Designing an antibody against tRNA-specific adenosine deaminase

How can an antibody grip a surface that mixes charged, polar and oily side chains? It must cover the oily groups without burying polar ones that have no partner. That is the problem posed by this site on the CMP/dCMP-type deaminase domain of tRNA-specific adenosine deaminase from Escherichia coli O6:H1. All structures and outcomes here are computed predictions, untested by experiment.

Target sequence: FSHEYWMRHAMTLAKRAWDEREVPVGAVLVHNNRVIGEGWNRPIGRHDPTAHAEIMALRQGGLVMQNYRLIDATLYVTLEPCVMCAGAMIHSRIGRVVFGARDAKTGAAGSL

Starting antibody variable domains: VH: QVQLVQSGAEVKKPGASVKVSCKAFGYTFTGYNIHWVRQAPGQGLEWVGWIMPELGETNYAQKFQGRVTMTRDTSISTAYMELSRLRSDDTAVYYCARAIGPHSPLDIWGQGTMVTVSS VL: DIQMTQSPSSVSASVGDRVTIACRASESIYELLNWYQQRPGKAPQLLIYAASNLHSGVPSRFSGSGSGTDFTLTINSLQPEDFATYYCQQENKEPLTFGGGTKLEIK

Co-folded model of the target and the binder:
């Protein structure tokens, strides 16, 4: 699996945020080539200033792994994370973050 | 050991409602979405919607909006789909299926629940 | 809604044959396509995800290919247990949609 494949998955979640009239950010958390968390930006619709794509993906990853430490996981996010999300990544001990700004049509070919 | 076990077959009259259960085993129920997919006899597969069990959030295909309600009971790891105002073209096998999220593969399926709507 | 079209609707083949099933999306879905196998009287089972990746436990005689709008499922050296209906499914956007299915019958 390539970073390009996972980023395209994250882009479908960004489109969901767009359709909900949110800033279009999507995130996918991957461990051992499996998705363990997904998120899309929803602070407006959830009335929750912390409901960022990255936070949703990390929370789901913790539930799936039954562990707050997400060692060796990679977070793919469509836009550079904010300070809050960067702090959450540190606390979760994820091994890598990959971020991009490409739309799903052009990003599939090689933006990563 | 990871499995979804559904309630038994139902026979209903037009205008009635049906509620199908889907019990999860062998994994963290609140960590995954449950999708519902139906299959009319001799026909293909049709997506009904999903529920996110942790907070109970749902999304339904427009075709079912207003007639379907998906719920869950996290204390017994069980999801439910209720379909109201039944018609004969709702006759189908109803499956629950697990996915990590709304746009992820359906990696574990229940055995299906036949719902027959006849006068 | 994204329409998924499968062809053929049915195919008869012998044990040992190679079978190819086509799936076409009405718009680009990139590689966001899954294949499911449904044996008679059973629930569907995930076979292939992301167009080409075998789900855990799926025999290597199954393979998938394609991107964009055109996808194929190939079964090499058909076995008796492969008698089933095969569905493609897109996950690019909601509503999630399935192809009409391809029924594979053993001669």
């Amino acid at each position: 699996f390539s970073h390009e494949y996972w980023m395209r998955h994250a882009m479908t979640l960004a489109k969901r945020a767009w359709d909900e009239r949110e800033v279009p950010v999507g995130a996918v958390l991957v461990h051992n080539n499996r998705v363990i968390g997904e998120g899309w930006n929803r602070p407006i619709g959830r009335h929750d200033p912390t409901a960022h794509a990255e936070i949703m993906a990390l929370r789901q990853g913790g539930l799936v792994m039954q562990n707050y430490r997400l060692i060796d996981a990679t977070l793919y996010v469509t836009l550079e994370p904010c300070v809050m999300c960067a702090g959450a990544m540190i606390h979760s001990r994820i091994g890598r973050v990959v971020f991009g700004a490409r739309d799903a049509k052009t990003g599939a070919a090689g933006s990563l | 050991q990871v499995q979804l076990v559904q309630s038994g077959a139902e026979v209903k009259k037009p205008g009635a409602s049906v509620k199908v259960s889907c019990k999860a085993f062998g994994y963290t129920f609140t960590g995954y979405n449950i999708h519902w997919v139906r299959q009319a006899p001799g026909q293909g597969l049709e997506w009904v919607g999903w529920i996110m069990p942790e907070l109970g959030e749902t999304n339904y295909a427009q075709k079912f909006q207003g007639r379907v309600t998906m719920t869950r009971d996290t204390s017994i790891s069980t999801a439910y789909m209720e379909l109201s105002r039944l018609r004969s073209d709702d006759t189908a096998v109803y499956y629950c299926a697990r996915a990590i999220g709304p746009h992820s593969p359906l990696d574990i399926w229940g055995q299906g629940t036949m719902v027959t709507v006849s006068s | 809604d994204i329409q998924m079209t499968q062809s053929p609707s049915s195919v008869s083949a012998s044990v040992g044959d190679r079978v190819t099933i086509a799936c076409r999306a009405s718009e680009s879905i990139y590689e966001l396509l899954n294949w499911y196998q449904q044996r008679p009287g059973k629930a569907p089972q995930l076979l292939i995800y992301a167009a080409s990746n075998l789900h855990s436990g799926v025999p290597s005689r199954f393979s998938g290919s394609g991107s964009g709008t055109d996808f194929t499922l190939t079964i090499n050296s058909l076995q008796p247990e492969d008698f089933a209906t095969y569905y493609c499914q897109q996950e690019n956007k909601e509503p999630l949609t399935f192809g009409g299915g391809t029924k594979l019958e053993i001669k």

Numbering runs sequentially along each chain and follows no antibody convention. Each mutant is built from, and compared with, the best design so far, called the template.

1. Problem: What happens on changing heavy-chain glycine 31 to serine, serine 104 to asparagine and aspartate 107 to glutamate? The Gly31 backbone hydrogen-bonds to target Gln60, Ser104 bonds to target Glu38, and Asp107 has no lasting contact. Solution: Predicted binding is about the same, and the template stays. Ser31 keeps the backbone bond and touches target Leu63, while Asn104 switches to target His9. Gains and losses may cancel.

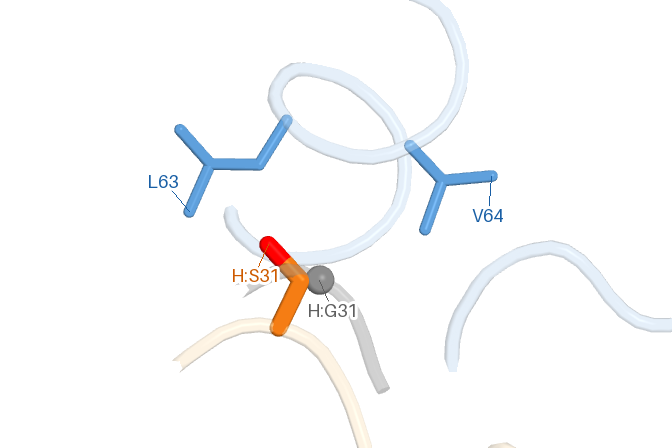
Heavy-chain glycine 31 to serine beside target Leu63 and Val64, with the old side chain gray, the new one orange and target residues blue. These views use one predicted model apiece and draw its polar contacts as dashes; only those that persist from model to model count as bonds in the text.

2. Problem: Light-chain Tyr49, in the framework, rests against target Phe1. What comes of changing tyrosine 49 to proline? Solution: The mutant is predicted to bind better and becomes the template. Pro49 only grazes Phe1, but heavy-chain Thr28 gains a hydrogen bond to target Gln66, and heavy-chain Met52 meets target Trp40. Removing the bulky ring may let the antibody settle differently, though the local contacts do not explain the gain.

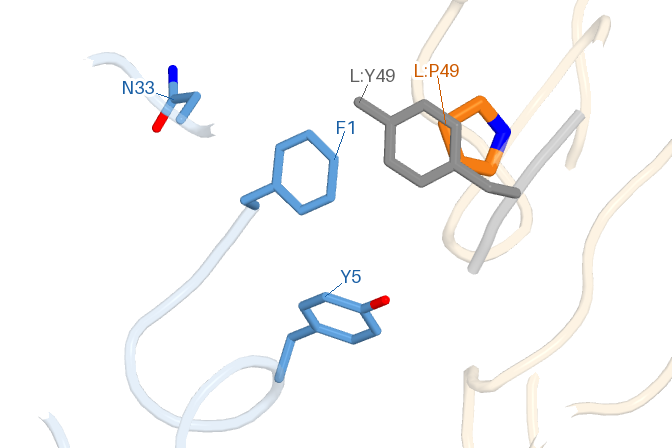
Light-chain tyrosine 49 to proline, near target Phe1, Tyr5 and Asn33.

3. Problem: Heavy-chain Ile100, in the CDR-H3 binding loop, lies against target Val35, Ile36, Glu38 and Gln60, with a backbone hydrogen bond to Gln60. How does isoleucine 100 to tryptophan fare? Solution: Predicted binding is far weaker. The antibody has no reliable placement, so new contacts cannot be read. The double ring is probably too large for the space beside the target strand.

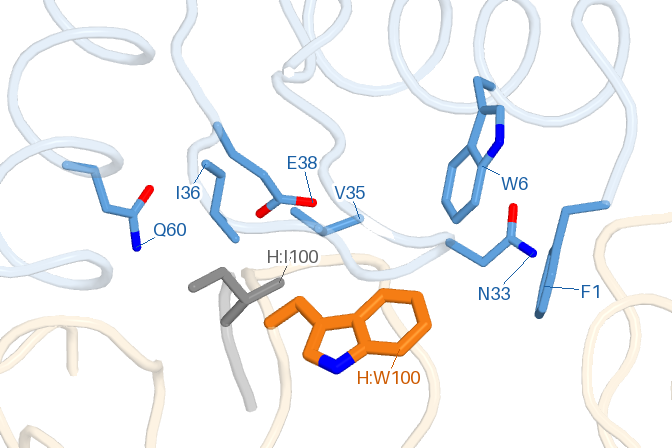
Heavy-chain isoleucine 100 to tryptophan, with target Val35, Ile36, Glu38 and Gln60.

4. Problem: Against that same strand and target Gln60, what does heavy-chain isoleucine 100 to leucine do? Solution: It is predicted to impair binding. Leu100 keeps the old partners and adds target Gly37, so the contacts do not account for the loss. Perhaps isoleucine, which branches closer to the backbone, fits more snugly or steadies the loop.

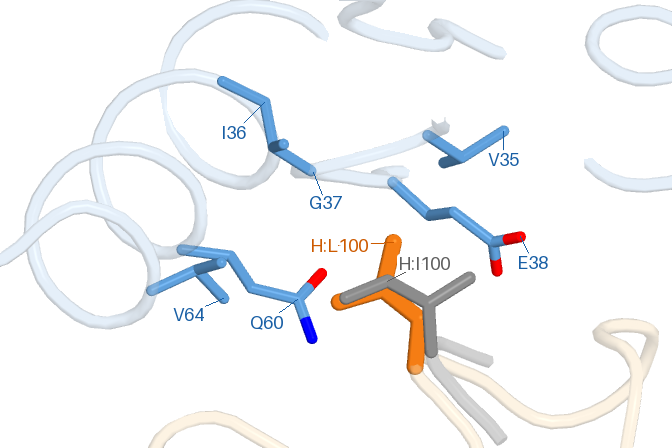
Heavy-chain isoleucine 100 to leucine, beside target Val35 through Glu38.

5. Problem: Heavy-chain Tyr32 touches target Val64, while light-chain Tyr30 and Leu32 touch target Arg8 and Tyr5, respectively. What follows from heavy-chain tyrosine 32 to arginine, with light-chain tyrosine 30 to arginine and leucine 32 to aspartate? Solution: The set is predicted to be harmless but no help, and is not kept. Heavy-chain Arg32 still reaches Val64, and light-chain Asp32 has no steady partner. Target Thr12 hydrogen-bonds to light-chain Arg30 instead of heavy-chain His103, suggesting an even trade.

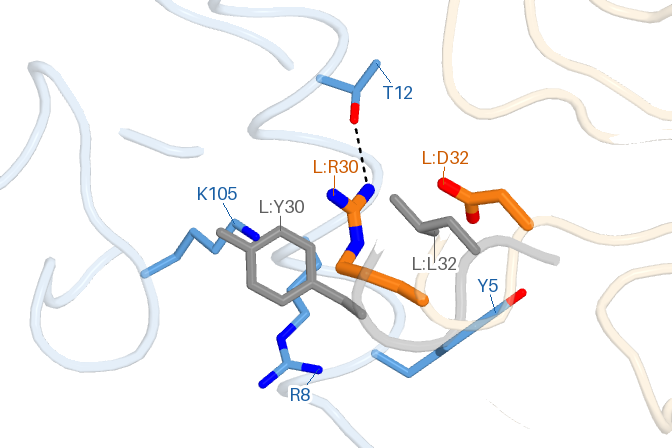
Light-chain tyrosine 30 to arginine and leucine 32 to aspartate, near target Tyr5, Arg8 and Thr12.

6. Problem: Heavy-chain Gly31, in CDR-H1, meets target Gln60 through its backbone. What is the effect of glycine 31 to lysine? Solution: The modelled interaction gets much weaker, and no trustworthy arrangement emerges. Since serine is tolerated in mutant 1, the likely trouble is fitting a long, charged side chain so close to the target helix.

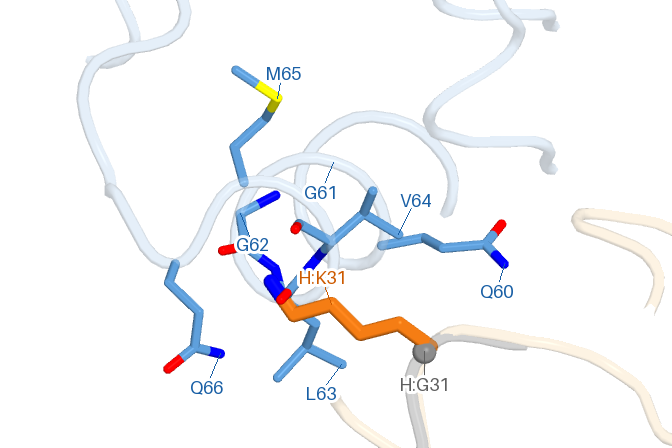
Heavy-chain glycine 31 to lysine, overlaid on the template's pose near target Gln60, Leu63 and Val64.

7. Problem: Heavy-chain Ile100 contacts the nonpolar target residues Val35 and Ile36. What about isoleucine 100 to tyrosine? Solution: This mutant is predicted to bind far worse. Its contacts are uncertain, but the parallel with tryptophan suggests that a broad, rigid ring does not fit here.

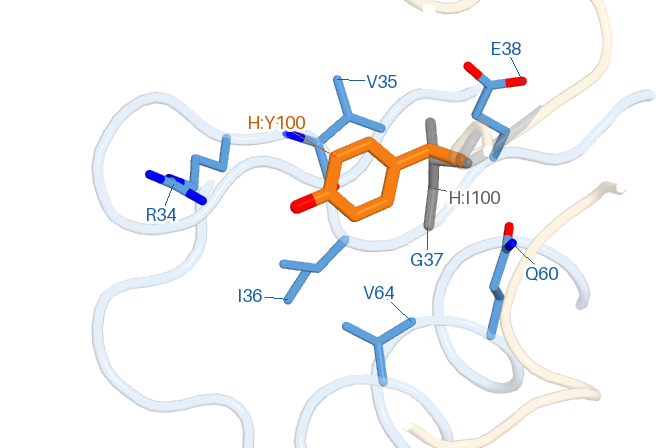
Heavy-chain isoleucine 100 to tyrosine, set on the template's pose beside target Val35, Ile36 and Gln60.

8. Problem: Heavy-chain Glu57 forms a salt bridge with target Arg42, heavy-chain Gly101 brushes target Glu38, and heavy-chain Pro102 leans on target Trp40. What results from glutamate 57 to tyrosine, glycine 101 to methionine and proline 102 to leucine? Solution: Together they are predicted to be very harmful, leaving the complex poorly defined. A lost charge pair or a reshaped CDR-H3 could be responsible, since glycine and proline often set how a loop turns.

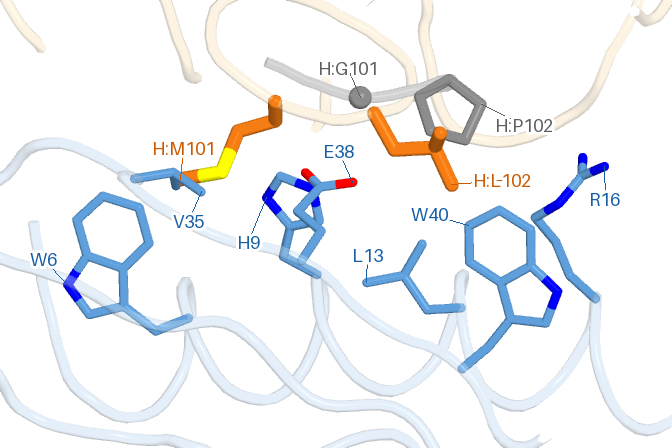
Heavy-chain proline 102 to leucine and glycine 101 to methionine, overlaid near target Glu38 and Trp40.

9. Problem: Heavy-chain Ser104, in CDR-H3, hydrogen-bonds to target Glu38. How does serine 104 to tyrosine compare? Solution: Predicted binding is much weaker, with no dependable structure. Tyrosine retains a hydroxyl but carries it beyond a ring, probably overshooting Glu38 and crowding a space that accepts the smaller asparagine.

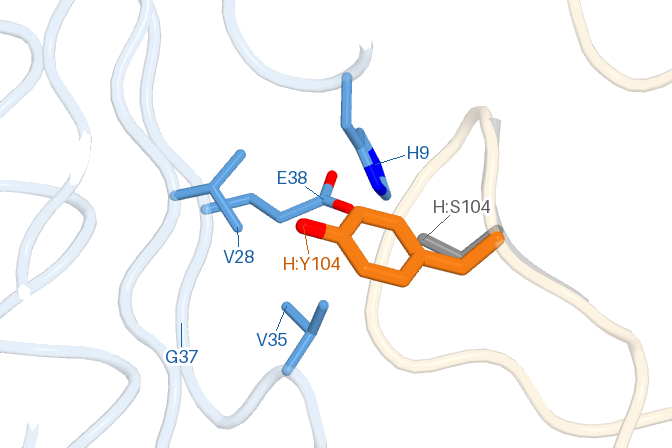
Heavy-chain serine 104 to tyrosine, set on the template's pose near target His9, Val35 and Glu38.

10. Problem: Heavy-chain Gly31 bonds to target Gln60, heavy-chain Gly101 skims target Glu38, and light-chain Asn53 touches target Phe1 and bonds to its backbone. What happens with heavy-chain glycine 31 to valine and glycine 101 to glutamine, plus light-chain asparagine 53 to glutamate? Solution: The combination is predicted to impair binding severely, and the geometry is unresolved. Crowding at either former glycine is plausible, but no edit can be singled out.

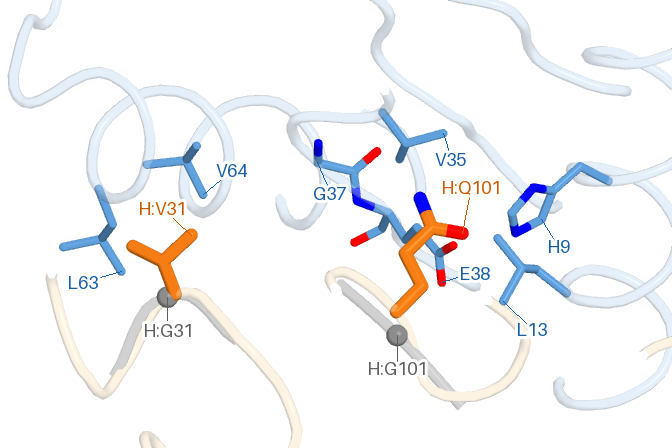
Heavy-chain glycine 101 to glutamine and glycine 31 to valine, overlaid near target Glu38, Leu63 and Val64.

11. Problem: Heavy-chain Ile100, Gly101 and Pro102 run along the target strand from Val35 to Trp40. What do isoleucine 100 to proline, glycine 101 to phenylalanine and proline 102 to leucine do? Solution: The modelled interaction gets far weaker, without a clear docking position. Moving a proline and replacing a flexible glycine may distort the whole loop.

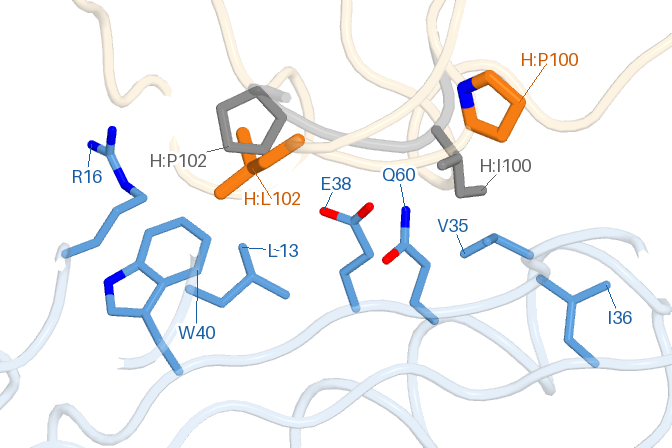
Heavy-chain isoleucine 100 to proline and proline 102 to leucine, overlaid near target Val35, Ile36 and Trp40.

12. Problem: Heavy-chain Glu57, in CDR-H2, pairs with target Arg42 but also sits near the like-charged target Glu20. What does glutamate 57 to tyrosine do alone? Solution: The mutant is predicted to bind much worse, and its placement is unreliable. The salt bridge seems to outweigh any repulsion, although the ring's bulk may also matter. This edit could suffice to explain mutant 8.

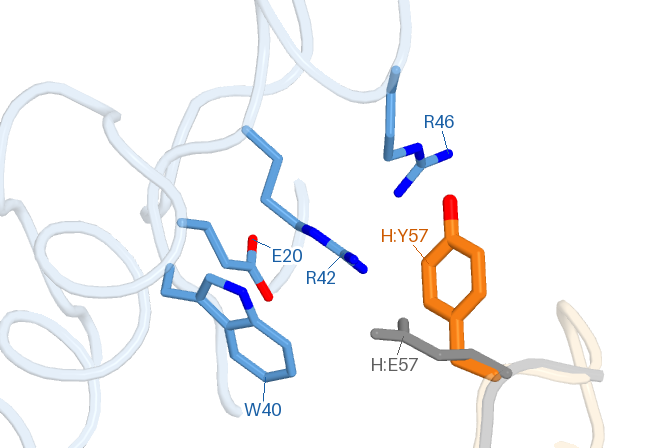
Heavy-chain glutamate 57 to tyrosine, laid on the template's pose among target Glu20, Arg42 and Arg46.

13. Problem: Light-chain Glu31 touches target Tyr5 and pairs with target Arg8, while heavy-chain Glu57 and Pro102 meet target Arg42 and Trp40. How does light-chain glutamate 31 to arginine fare with heavy-chain glutamate 57 to tyrosine and proline 102 to leucine? Solution: Predicted binding is far weaker, and no contacts can be trusted. The new arginine may repel Arg8, but the position 57 edit is already damaging alone.

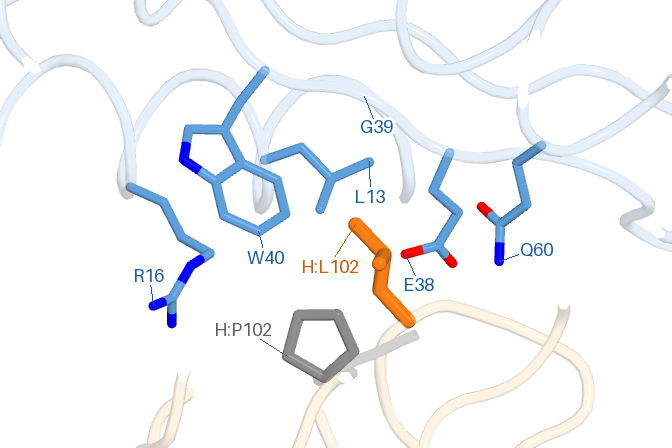
Heavy-chain proline 102 to leucine, overlaid near target Leu13, Arg16 and Trp40.

14. Problem: Heavy-chain Ile100 both covers the target strand and bonds through its backbone to target Gln60. What follows from isoleucine 100 to proline by itself? Solution: The edit is predicted to be very harmful, with no convincing bound arrangement. Proline restricts the backbone, lacks an amide hydrogen and has less reach, so it may disturb both roles.

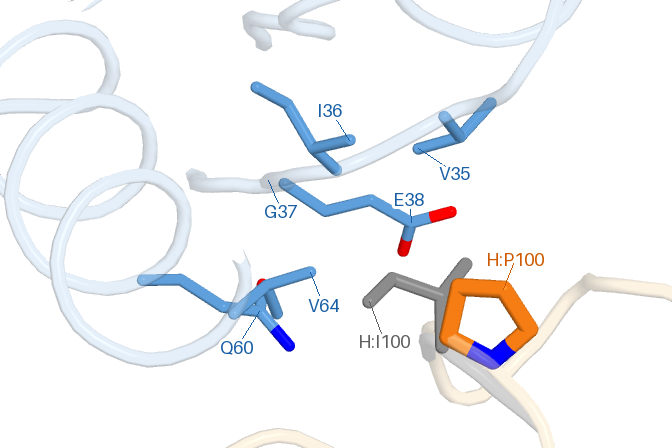
Heavy-chain isoleucine 100 to proline, placed on the template's pose beside target Val35, Ile36 and Gln60.

15. Problem: Heavy-chain Thr28 hydrogen-bonds to target Gln66 and the Leu63 backbone, heavy-chain Ile100 covers the strand, and light-chain Leu32 touches target Tyr5. What comes of heavy-chain threonine 28 to leucine and isoleucine 100 to threonine, with light-chain leucine 32 to threonine? Solution: The mutant is predicted to bind worse, and its structure is uncertain. Leucine's side chain cannot hydrogen-bond, and the new threonines offer less oily surface, so any of the edits could contribute.

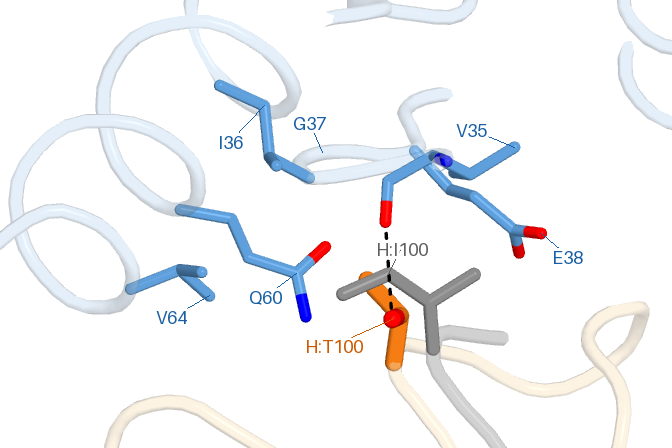
Heavy-chain isoleucine 100 to threonine, with target Val35, Ile36 and Val64.

16. Problem: Light-chain Leu32, in CDR-L1, touches target Tyr5; His55, in CDR-L2, has no steady partner; and Asn92, in CDR-L3, grazes target Thr12. What results from leucine 32 to phenylalanine, histidine 55 to glutamate and asparagine 92 to arginine? Solution: Predicted binding is stronger, and all three edits join the template. Phe32 lies against target Arg8, His9 and Thr12, Glu55 forms a salt bridge with target Arg34, and Arg92 makes no lasting contact. Broader helix coverage and the new charge pair are both plausible causes.

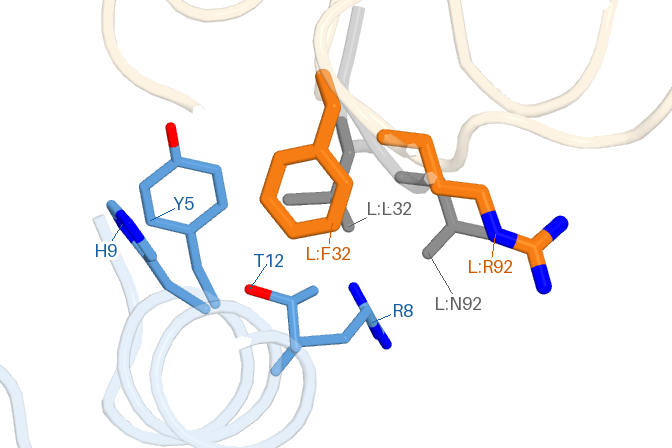
Light-chain leucine 32 to phenylalanine and asparagine 92 to arginine, near target Arg8, His9 and Thr12.

17. Problem: Heavy-chain Gly31 and Ile100 both bond to target Gln60, and heavy-chain Trp50 just reaches target Arg16. What is the effect of glycine 31 to phenylalanine, tryptophan 50 to glutamate and isoleucine 100 to tryptophan? Solution: The modelled interaction gets much weaker, with no settled placement. Tryptophan at 100 is a likely cause given mutant 3, and a ring at 31 may add crowding.

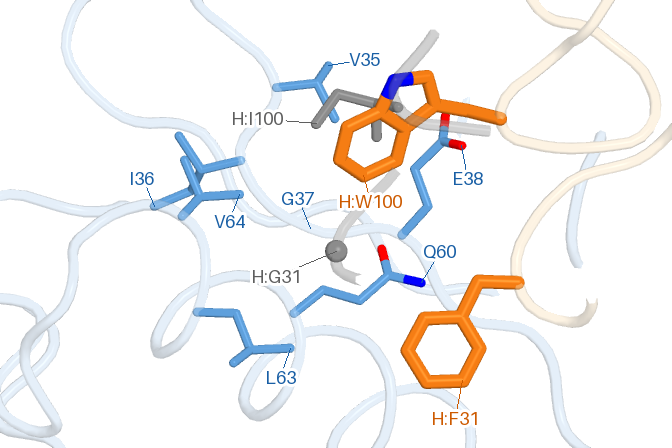
Heavy-chain isoleucine 100 to tryptophan and glycine 31 to phenylalanine, near target Val35, Gln60 and Val64.

18. Problem: Heavy-chain Ser104 still hydrogen-bonds to target Glu38. What does serine 104 to threonine do? Solution: It is predicted to improve binding greatly and is kept. Thr104 nestles against target Val35 and Glu38 in place of that bond. Heavy-chain Glu57 gains a salt bridge with target Arg46, and heavy-chain Ile100 trades Glu38 for target Gly37 and Val64, while some light-chain packing is lost. The added methyl group probably fills a small gap and adjusts how the antibody sits.

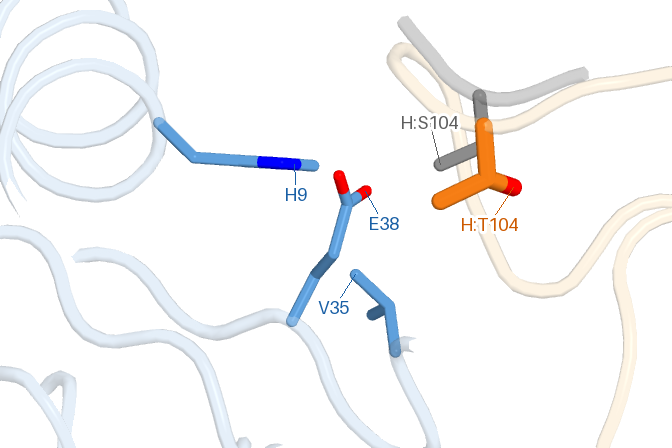
Heavy-chain serine 104 to threonine, beside target His9, Val35 and Glu38.

Mutant 18 is the best design overall and is predicted to bind far better than the start, with a confidently modelled interface. It carries heavy-chain Thr104 and light-chain Pro49, Phe32, Glu55 and Arg92.

Final sequence: VH: QVQLVQSGAEVKKPGASVKVSCKAFGYTFTGYNIHWVRQAPGQGLEWVGWIMPELGETNYAQKFQGRVTMTRDTSISTAYMELSRLRSDDTAVYYCARAIGPHTPLDIWGQGTMVTVSS VL: DIQMTQSPSSVSASVGDRVTIACRASESIYEFLNWYQQRPGKAPQLLIPAASNLESGVPSRFSGSGSGTDFTLTINSLQPEDFATYYCQQERKEPLTFGGGTKLEIK

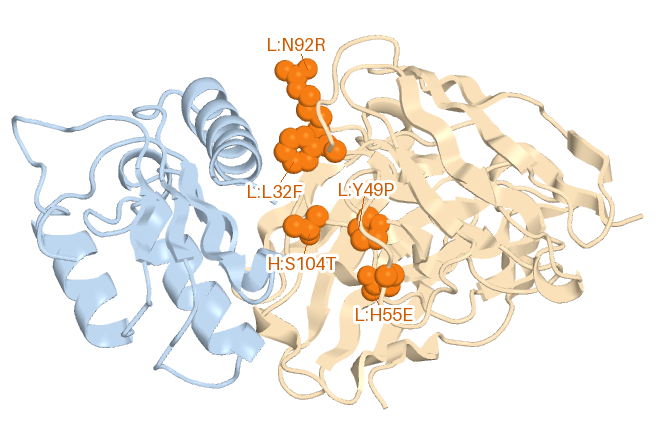
The whole final complex, with the target pale blue, the antibody pale orange and side chains that differ from the start as orange spheres.

What does this target want from a binder? The predictions favor a compact CDR-H3 fitted to its strand. Heavy-chain position 100 does best with isoleucine against target Val35 and Ile36, and even leucine falls short. Heavy-chain position 104 does best with the small, branched threonine. Between them, heavy-chain Pro102 meets target Trp40 and heavy-chain His103 meets target Thr12, Leu13 and Arg16, though neither is edited alone.

Around that core, the predictions favor acids facing the target's arginines, most clearly heavy-chain Glu57 opposite Arg42 and Arg46. Light-chain Glu31 and Glu94 likewise pair with target Arg8 and Arg16. A small residue suits heavy-chain position 31, and proline is preferred to tyrosine at light-chain position 49. Light-chain Phe32 covers target His9 and Thr12, but is supported only as part of a group of edits.

The changes to avoid, on these predictions, lie mainly in the heavy chain: aromatic rings or proline at 100, a bulky ring at 104, a long side chain at 31, and trading the acid at 57 for a neutral ring.